# A nanobody around a tyrosine of a NifU domain

A tyrosine on one of the target's helices lay in the middle of this site, offering a ring to pack against and a hydroxyl for hydrogen bonds. The target was a NIF system FeS cluster assembly NifU C-terminal domain-containing protein from Chloroflexota, or possibly one domain of it.

The target sequence: MTEQDFTFEEQVNGLIEQISAYIEHYHGGSVELDRIEGRTVFVRLGGACEDCPLSPATLQGWVAGTLRQFFPDIVVEETTSC

The starting nanobody: QVQLQESGGGLVQAGGSLRLSCAASGSISAIIDMGWYRQAPGKEREQVAGIDFFYPVHYADSVKGRFTISRDNDTVYLQMNSLKPEDTAVYYCAADILTLKRRSDTYKYWGQGTQVTVSS

Structure prediction before any mutation:
Amino acid sequence: MTEQDFTFEEQVNGLIEQISAYIEHYHGGSVELDRIEGRTVFVRLGGACEDCPLSPATLQGWVAGTLRQFFPDIVVEETTSC
Amino acid sequence: QVQLQESGGGLVQAGGSLRLSCAASGSISAIIDMGWYRQAPGKEREQVAGIDFFYPVHYADSVKGRFTISRDNDTVYLQMNSLKPEDTAVYYCAADILTLKRRSDTYKYWGQGTQVTVSS
């Protein structure tokens, strides 16, 4: 095992951080990783994006589709913050 | 790995038009946006236009109304009309990429650049 081998959870967290940085920079929204249970990734969507035409459900779908390009069996669920 | 190849640059008289193309190849499923940048001699590189998955295109104020970015699958275009000598620069295609390595932001890939020269 090399120092550059990353676990599934580390890779997903890294992808979520990259996605959130992009959305924050260009659209003003956010995505936070809440938890991972098996192949299900729970995320929290946040922020306001007045220039973003996507609903929260559409953004969740985009996040899921993007992650599935790396992990085809992944499921993404939204977690309410409270 | 993503590779970006620009084409369509050249010499044109002021008021003329050029159409730049950028073809992406390699692991293109990780691309989340594509755009055009330019760098004139002695100036800092600046974003000219960008297009991403779910947001309308974005333009620098200096080119609004004259330049149009568009995308067809893995190729992005920049239509440049009403060119001015001030538009003379090397134009670069760029793409933001997601990676599986531990990172907190996207990785950016760059093309080799194509020269656009606008004579008066």
């Amino acid at each position: 095992m090399t120092e550059q081998d990353f676990t599934f959870e580390e890779q997903v967290n890294g992808l979520i951080e990259q996605i959130s940085a992009y959305i924050e920079h260009y659209h003003g929204g956010s995505v936070e990783l809440d938890r991972i249970e098996g192949r299900t990734v729970f995320v929290r969507l946040g922020g306001a994006c007045e220039d973003c035409p996507l609903s929260p459900a559409t953004l969740q779908g985009w996040v899921a589709g993007t992650l599935r390009q790396f992990f085809p069996d992944i499921v993404v669920e939204e977690t309410t913050s409270c | 790995q993503v590779q970006l190849q620009e084409s369509g640059g050249g010499l044109v008289q002021a008021g003329g038009s050029l159409r730049l193309s950028c073809a992406a190849s390699g692991s293109i499923s990780a691309i989340i946006d594509m755009g055009w940048y330019r760098q004139a001699p002695g100036k800092e590189r600046e974003q000219v236009a960008g297009i991403d998955f779910f947001y309308p295109v974005h333009y620098a104020d200096s080119v609004k109304g004259r330049f149009t970015i568009s995308r067809d699958n893995d190729t992005v275009y920049l239509q440049m009309n009403s060119l001015k000598p001030e538009d003379t620069a090397v134009y670069y295609c760029a793409a933001d990429i997601l990676t599986l390595k531990r990172r907190s932001d996207t990785y950016k890939y760059w093309g080799q650049g194509t020269q656009v020269t606008v004579s008066s």

Every structure and every change in binding here was computed, and none was measured. Numbering runs sequentially along each chain rather than by an antibody scheme, and all substitutions were in the nanobody. Each round began from the running best, and its substitutions were carried forward only if predicted affinity increased.

## The central tyrosine and the acidic edge

Round 1 tried D52Q+R102K. In CDR2, D52 had rested on that tyrosine, target Y22, and hydrogen-bonded to it and target H27. In CDR3, R102 had lain against target F6 and formed a salt bridge with target E10. Predicted affinity decreased. The complex could not be modelled reliably, so the cause remained open.

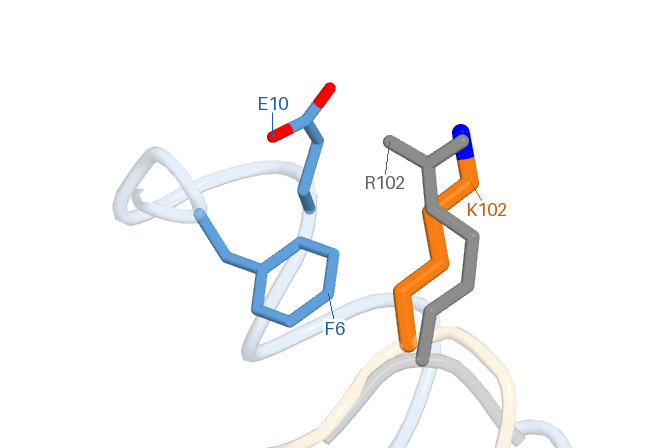
R102K is shown near target F6 and E10, with the old side chain gray, the new one orange and target residues blue. Throughout, dashed lines are the polar contacts of just the one model drawn; only those that persist from model to model count as bonds in the text.

Round 2 brought A30V+R103S. A30, in CDR1, had touched target F70, and R103 target Q18. Predicted affinity increased, and both substitutions were kept. V30 reached target Q69 as well as F70, and S103 hydrogen-bonded to target E17. Either gain may have helped, although binder D52 lost its bond to target Y22.

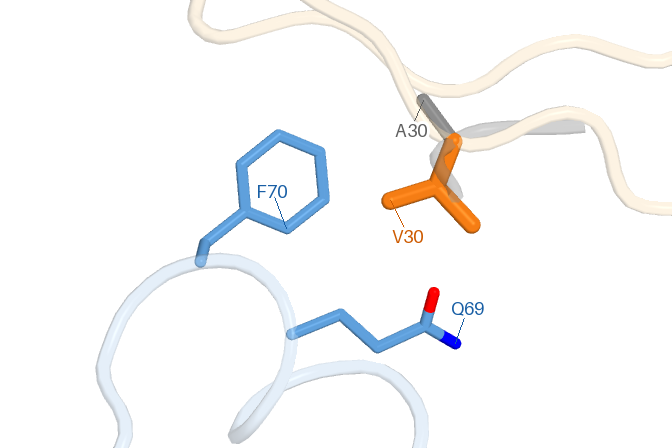
A30V is shown beside target Q69 and F70.

Round 3 combined D96S+R102K+S103K. D96, in CDR3, had touched target Y22 and hydrogen-bonded to target Y26, while R102 and S103 had engaged target E10 and E17. The result was a decrease in predicted affinity. S96 retained only target Y22, K102 only target F6, and K103 had no stable partner. Placing lysines near glutamates apparently did not replace the lost polar contacts.

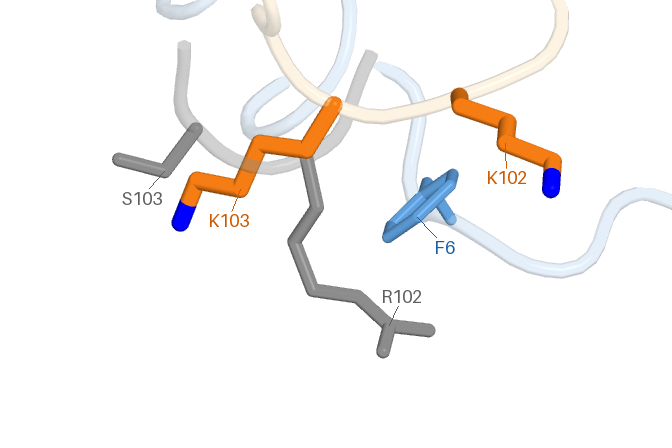
R102K+S103K is shown with target F6, the old binder superimposed on the new pose.

## CDR1 and the aromatic face

Round 4 tested I28N+S29F. I28 had lacked a lasting contact, and S29 had only grazed target F70. Predicted affinity increased, making this the running best. N28 brushed target T2 and F70, and F29 brushed F70, too little to explain the gain. The effect may have been indirect, since binder S104 gained a backbone-to-backbone hydrogen bond with target Q18.

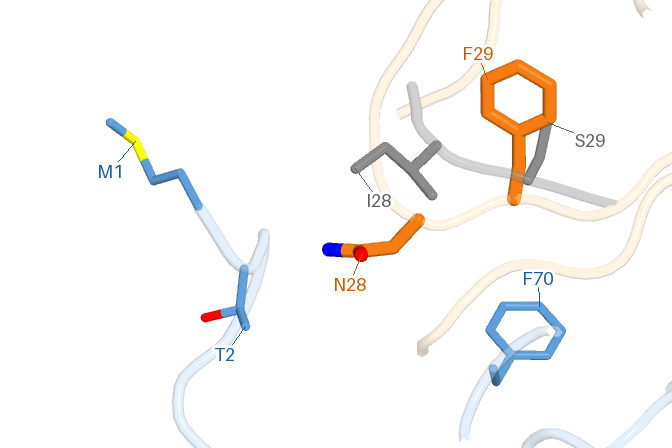
I28N+S29F is shown with target M1, T2 and F70.

Round 5 paired I32R+S103G. I32 had nestled against target Y22 and W62, and S103 had bonded to target E17. Predicted affinity decreased sharply, and no trustworthy arrangement of the complex emerged. Burying a charge against those rings was plausibly costly, but that substitution was not tested alone.

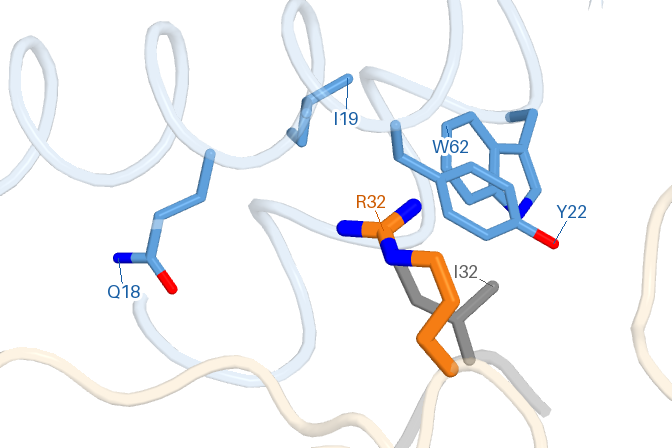
I32R is shown among target Q18, I19, Y22 and W62.

## CDR3 along the helix

Round 6 made N28S+T99L. N28 had skimmed target T2 and F70, and T99 had made a backbone hydrogen bond to target Q18. Predicted affinity decreased. L99 preserved that bond and S28 still grazed target F70, but binder S104 lost its bonds to target E17 and Q18, suggesting a shifted loop.

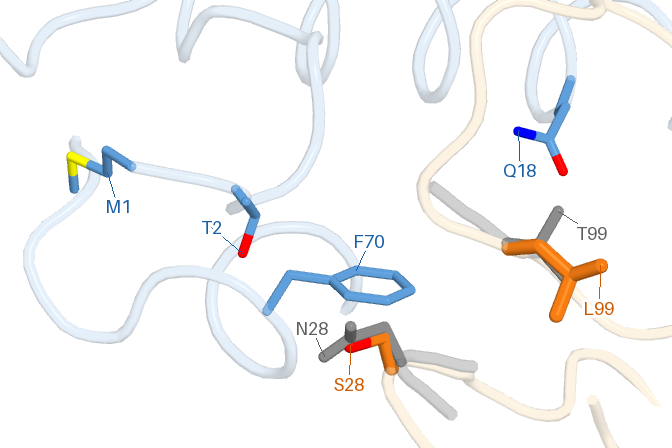
N28S+T99L is shown with target M1, T2, Q18 and F70.

Round 7 tried D96L+K101R. D96 had engaged target Y22 and Y26, while K101 had lightly touched target F6, E10, G14 and Q18. A decrease in predicted affinity followed. R101 only brushed target F6, and L96 kept target Y22 but lost Y26. Leucine's side chain cannot accept a hydrogen bond, which may have mattered, as may the bonds lost by binder D33 and S104.

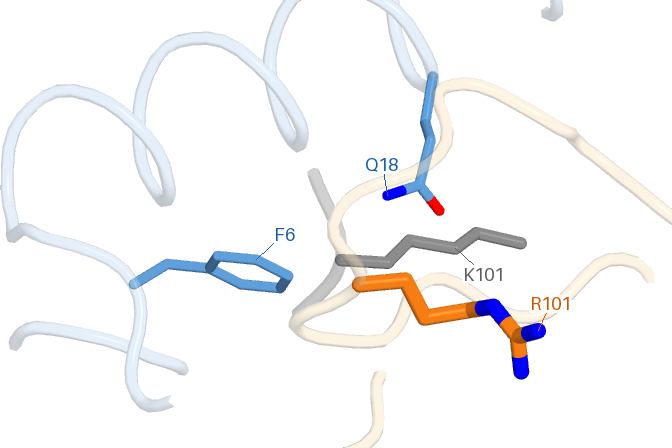
K101R is shown near target F6 and Q18.

Round 8 introduced D96P+Y107F. D96 had bonded to target Y26, and Y107 had covered target A21, Y22 and H25. Predicted affinity decreased. Both new residues still met target Y22, but P96 lost target Y26 and F107 lost target H25. Removing polar groups probably suited this partly polar patch poorly.

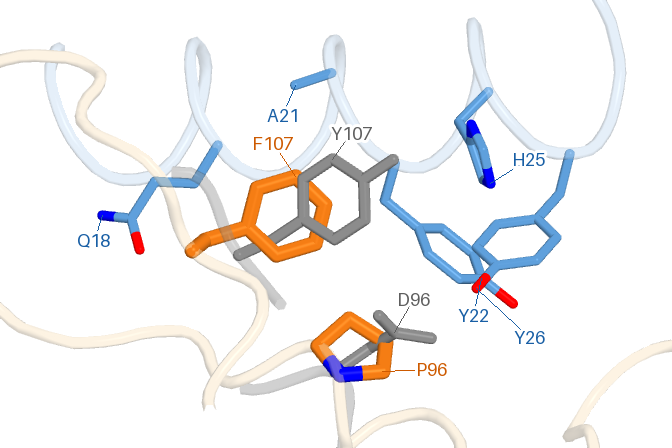
D96P+Y107F is shown with target Q18, A21, Y22, H25 and Y26.

Round 9 tested N28M+S104R. N28 had grazed target T2 and F70, and the backbone of S104 had bonded to target E17 and Q18. This pair decreased predicted affinity. M28 remained peripheral, and R104 merely brushed target E17. The long arginine may have kept the backbone from settling against the helix.

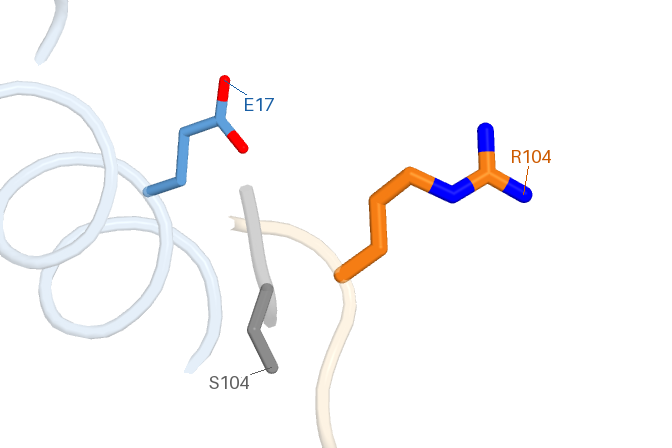
S104R is shown beside target E17.

## The hydrophobic flanks and the helix between them

Round 10 made F54T+L100V. Binder F54 had touched target Y22, H27, L54 and W62, and binder L100 had touched target Q11, L15, F70 and F71. Predicted affinity was essentially unchanged. T54 only skimmed target H27, while V100 met target F6, Q11 and F70. The contacts did not explain why losing so much packing cost so little.

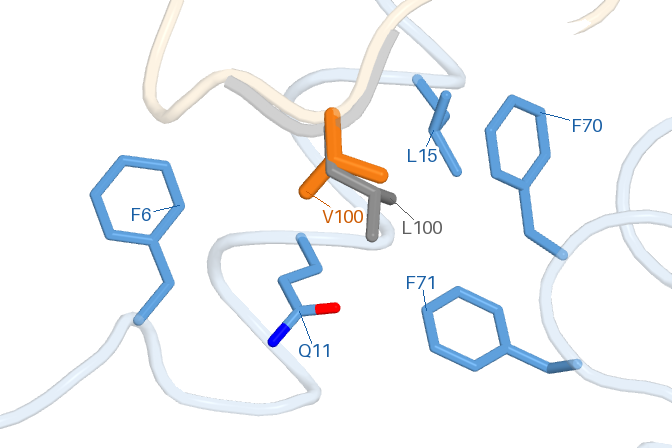
L100V is shown among target F6, Q11, L15, F70 and F71.

Round 11 combined D96E+T99N+S104K. D96 had bonded to target Y26, T99 to target Q18, and S104 to target E17 and Q18. Predicted affinity decreased greatly. N99 kept its backbone bond, but E96 scarcely reached the target tyrosines, and K104 leaned on target E17 without either bond. Binder Y107 also left target A21 and Y22, so the longer side chains may have displaced the loop.

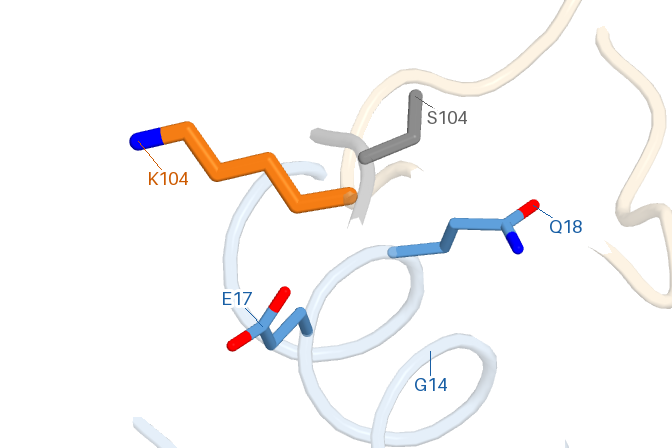
S104K is shown with target G14, E17 and Q18.

Round 12 tried D33G+Y107H. D33, in CDR1, had hydrogen-bonded to target Y22, and Y107 had rested on target A21, Y22 and H25. Predicted affinity decreased. G33 made no lasting contact, H107 lost target H25, and CDR3 lost polar links to target E10 and E17. Smaller side chains probably held the central helix less firmly.

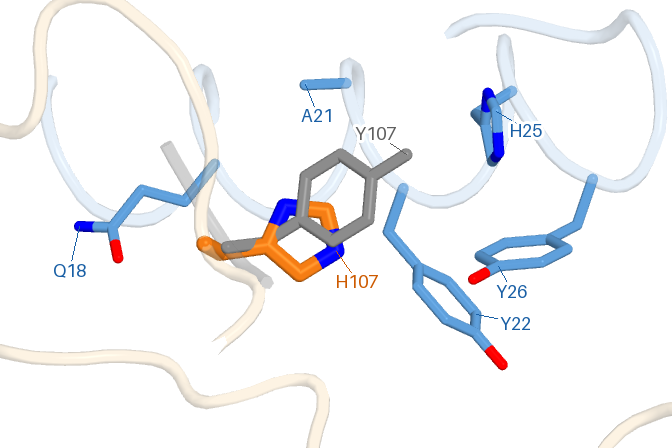
Y107H is shown with target Q18, A21, Y22, H25 and Y26.

Round 13 brought V30L+T106I. V30 had touched target Q69 and F70, and T106 had grazed target Q18. The outcome was a decrease in predicted affinity. L30 added target T66, and I106 settled on target A21 and Y22. However, binder D96 stopped packing against target Y26 and the bonds to target E17 vanished, so the added bulk may have unseated CDR3.

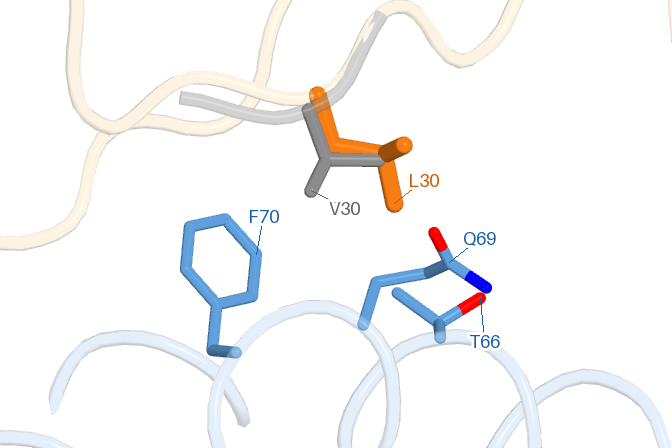
V30L is shown beside target T66, Q69 and F70.

Round 14 tested L100G+K101R. L100 had filled the patch formed by target Q11, L15, F70 and F71, while K101 had made glancing contacts, including target F6. Predicted affinity decreased steeply. G100 made a backbone bond to target Q18 and R101 lay against target F6, but links to target E10 and E17 disappeared. Glycine likely both uncovered the patch and loosened the loop.

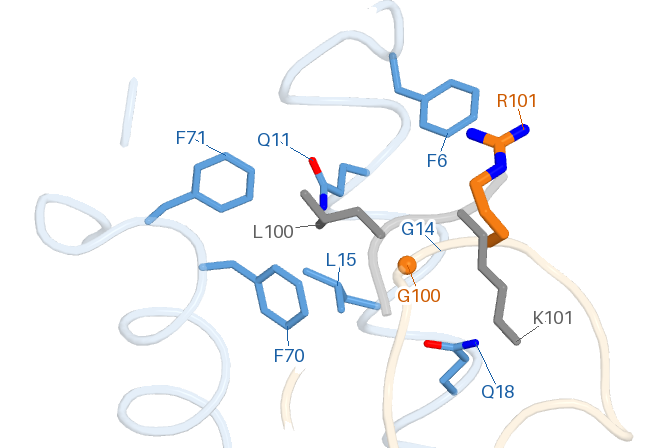
L100G+K101R is shown with target F6, Q11, L15, Q18, F70 and F71.

Round 15 paired D33Y+F54Y. D33 had bonded to target Y22, and F54 had sat among target Y22, H27, L54 and W62. A large decrease in predicted affinity followed. Y33 traded the bond for packing, Y54 exchanged target Y22 for L59, and binder D96 lost its packing against target Y22 and Y26. Crowding around the central tyrosine was a plausible cause.

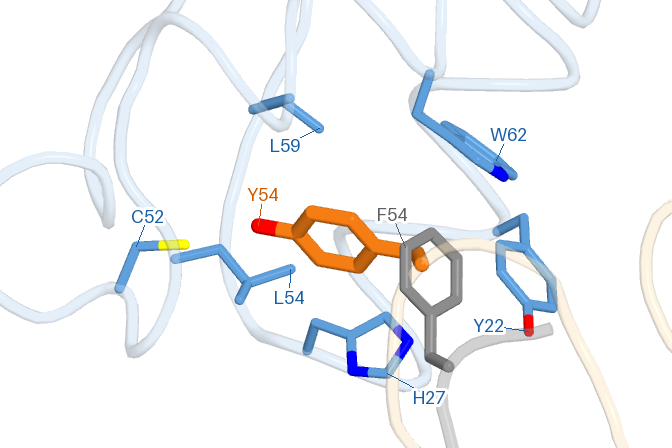
F54Y is shown among target Y22, H27, C52, L54, L59 and W62.

Round 16 made V30A+Y107Q. V30 had touched target Q69 and F70, and Y107 target A21, Y22 and H25. Predicted affinity decreased sharply. A30 kept both partners, whereas Q107 had no stable contact and binder D96 lost its hold on the target tyrosines. That pointed to the missing ring, without isolating it.

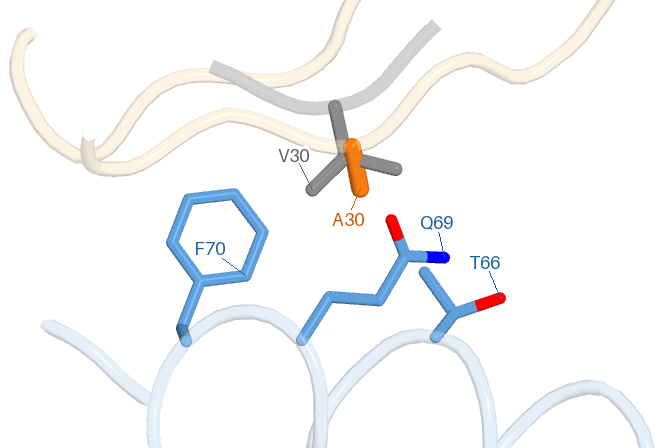
V30A is shown beside target T66, Q69 and F70.

Round 17 combined L100P+R102P+S104N. L100 had covered target Q11, L15, F70 and F71, R102 had touched target F6 and paired with E10, and S104 had bonded to target E17 and Q18. Predicted affinity increased, and the substitutions were kept. P100 retained its patch apart from target F71, and P102 lay against target F6 and E10 without a salt bridge. N104 preserved the backbone bonds and added packing against target Q18, though binder S103 lost its bond to target E17. The prolines may have stiffened the loop in a suitable shape.

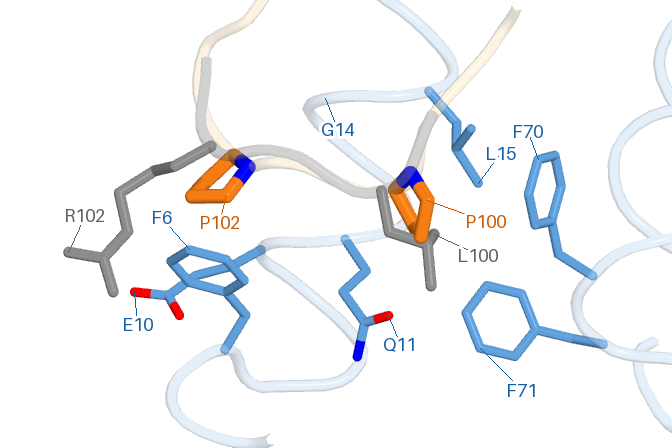
L100P+R102P is shown with target F6, E10, Q11, L15, F70 and F71.

## The whole interface

The best design overall came from round 17 and carried I28N+S29F+A30V+L100P+R102P+R103S+S104N. Its predicted affinity was far above that of the start, and its interface was modelled with moderate confidence.

Its sequence: QVQLQESGGGLVQAGGSLRLSCAASGSNFVIIDMGWYRQAPGKEREQVAGIDFFYPVHYADSVKGRFTISRDNDTVYLQMNSLKPEDTAVYYCAADILTPKPSNDTYKYWGQGTQVTVSS

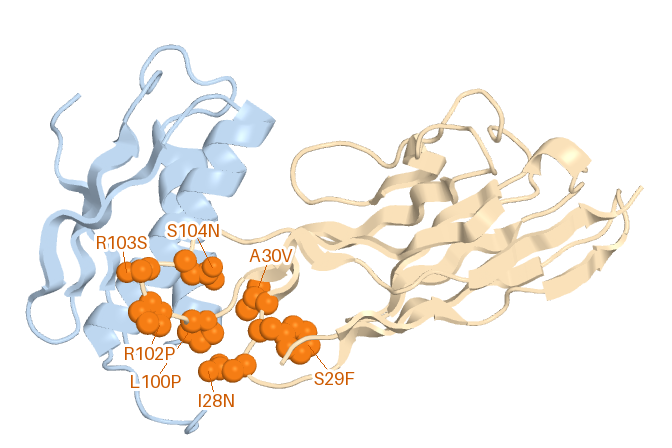
The final complex is shown with the target pale blue, the binder pale orange and side chains that differ from the start as orange spheres.

What did this target want? Substitutions always came in groups, so the lessons for single positions remained inferences. Around target Y22, Y26 and W62, the predictions favored a binder with hydrophobic I32, short hydrogen-bond acceptors at D33 and D96, and a tyrosine at 107. Binder F54 also packed there, but appeared replaceable in at least one combination.

Toward target F70, the predictions favored compact nonpolar side chains at binder positions 30 and 100, alongside the unvaried L98. Proline suited binder positions 100 and 102 together, and the salt bridge to target E10 was dispensable in that setting. At binder position 104, serine or asparagine allowed backbone bonds to target E17 and Q18.

The predictions disfavored designs with arginine at binder position 32, glycine at 100, long basic side chains at 104, or any tested replacement of D33, D96 or Y107. Above all, they favored keeping CDR3 seated along the helix over adding bulk or charge.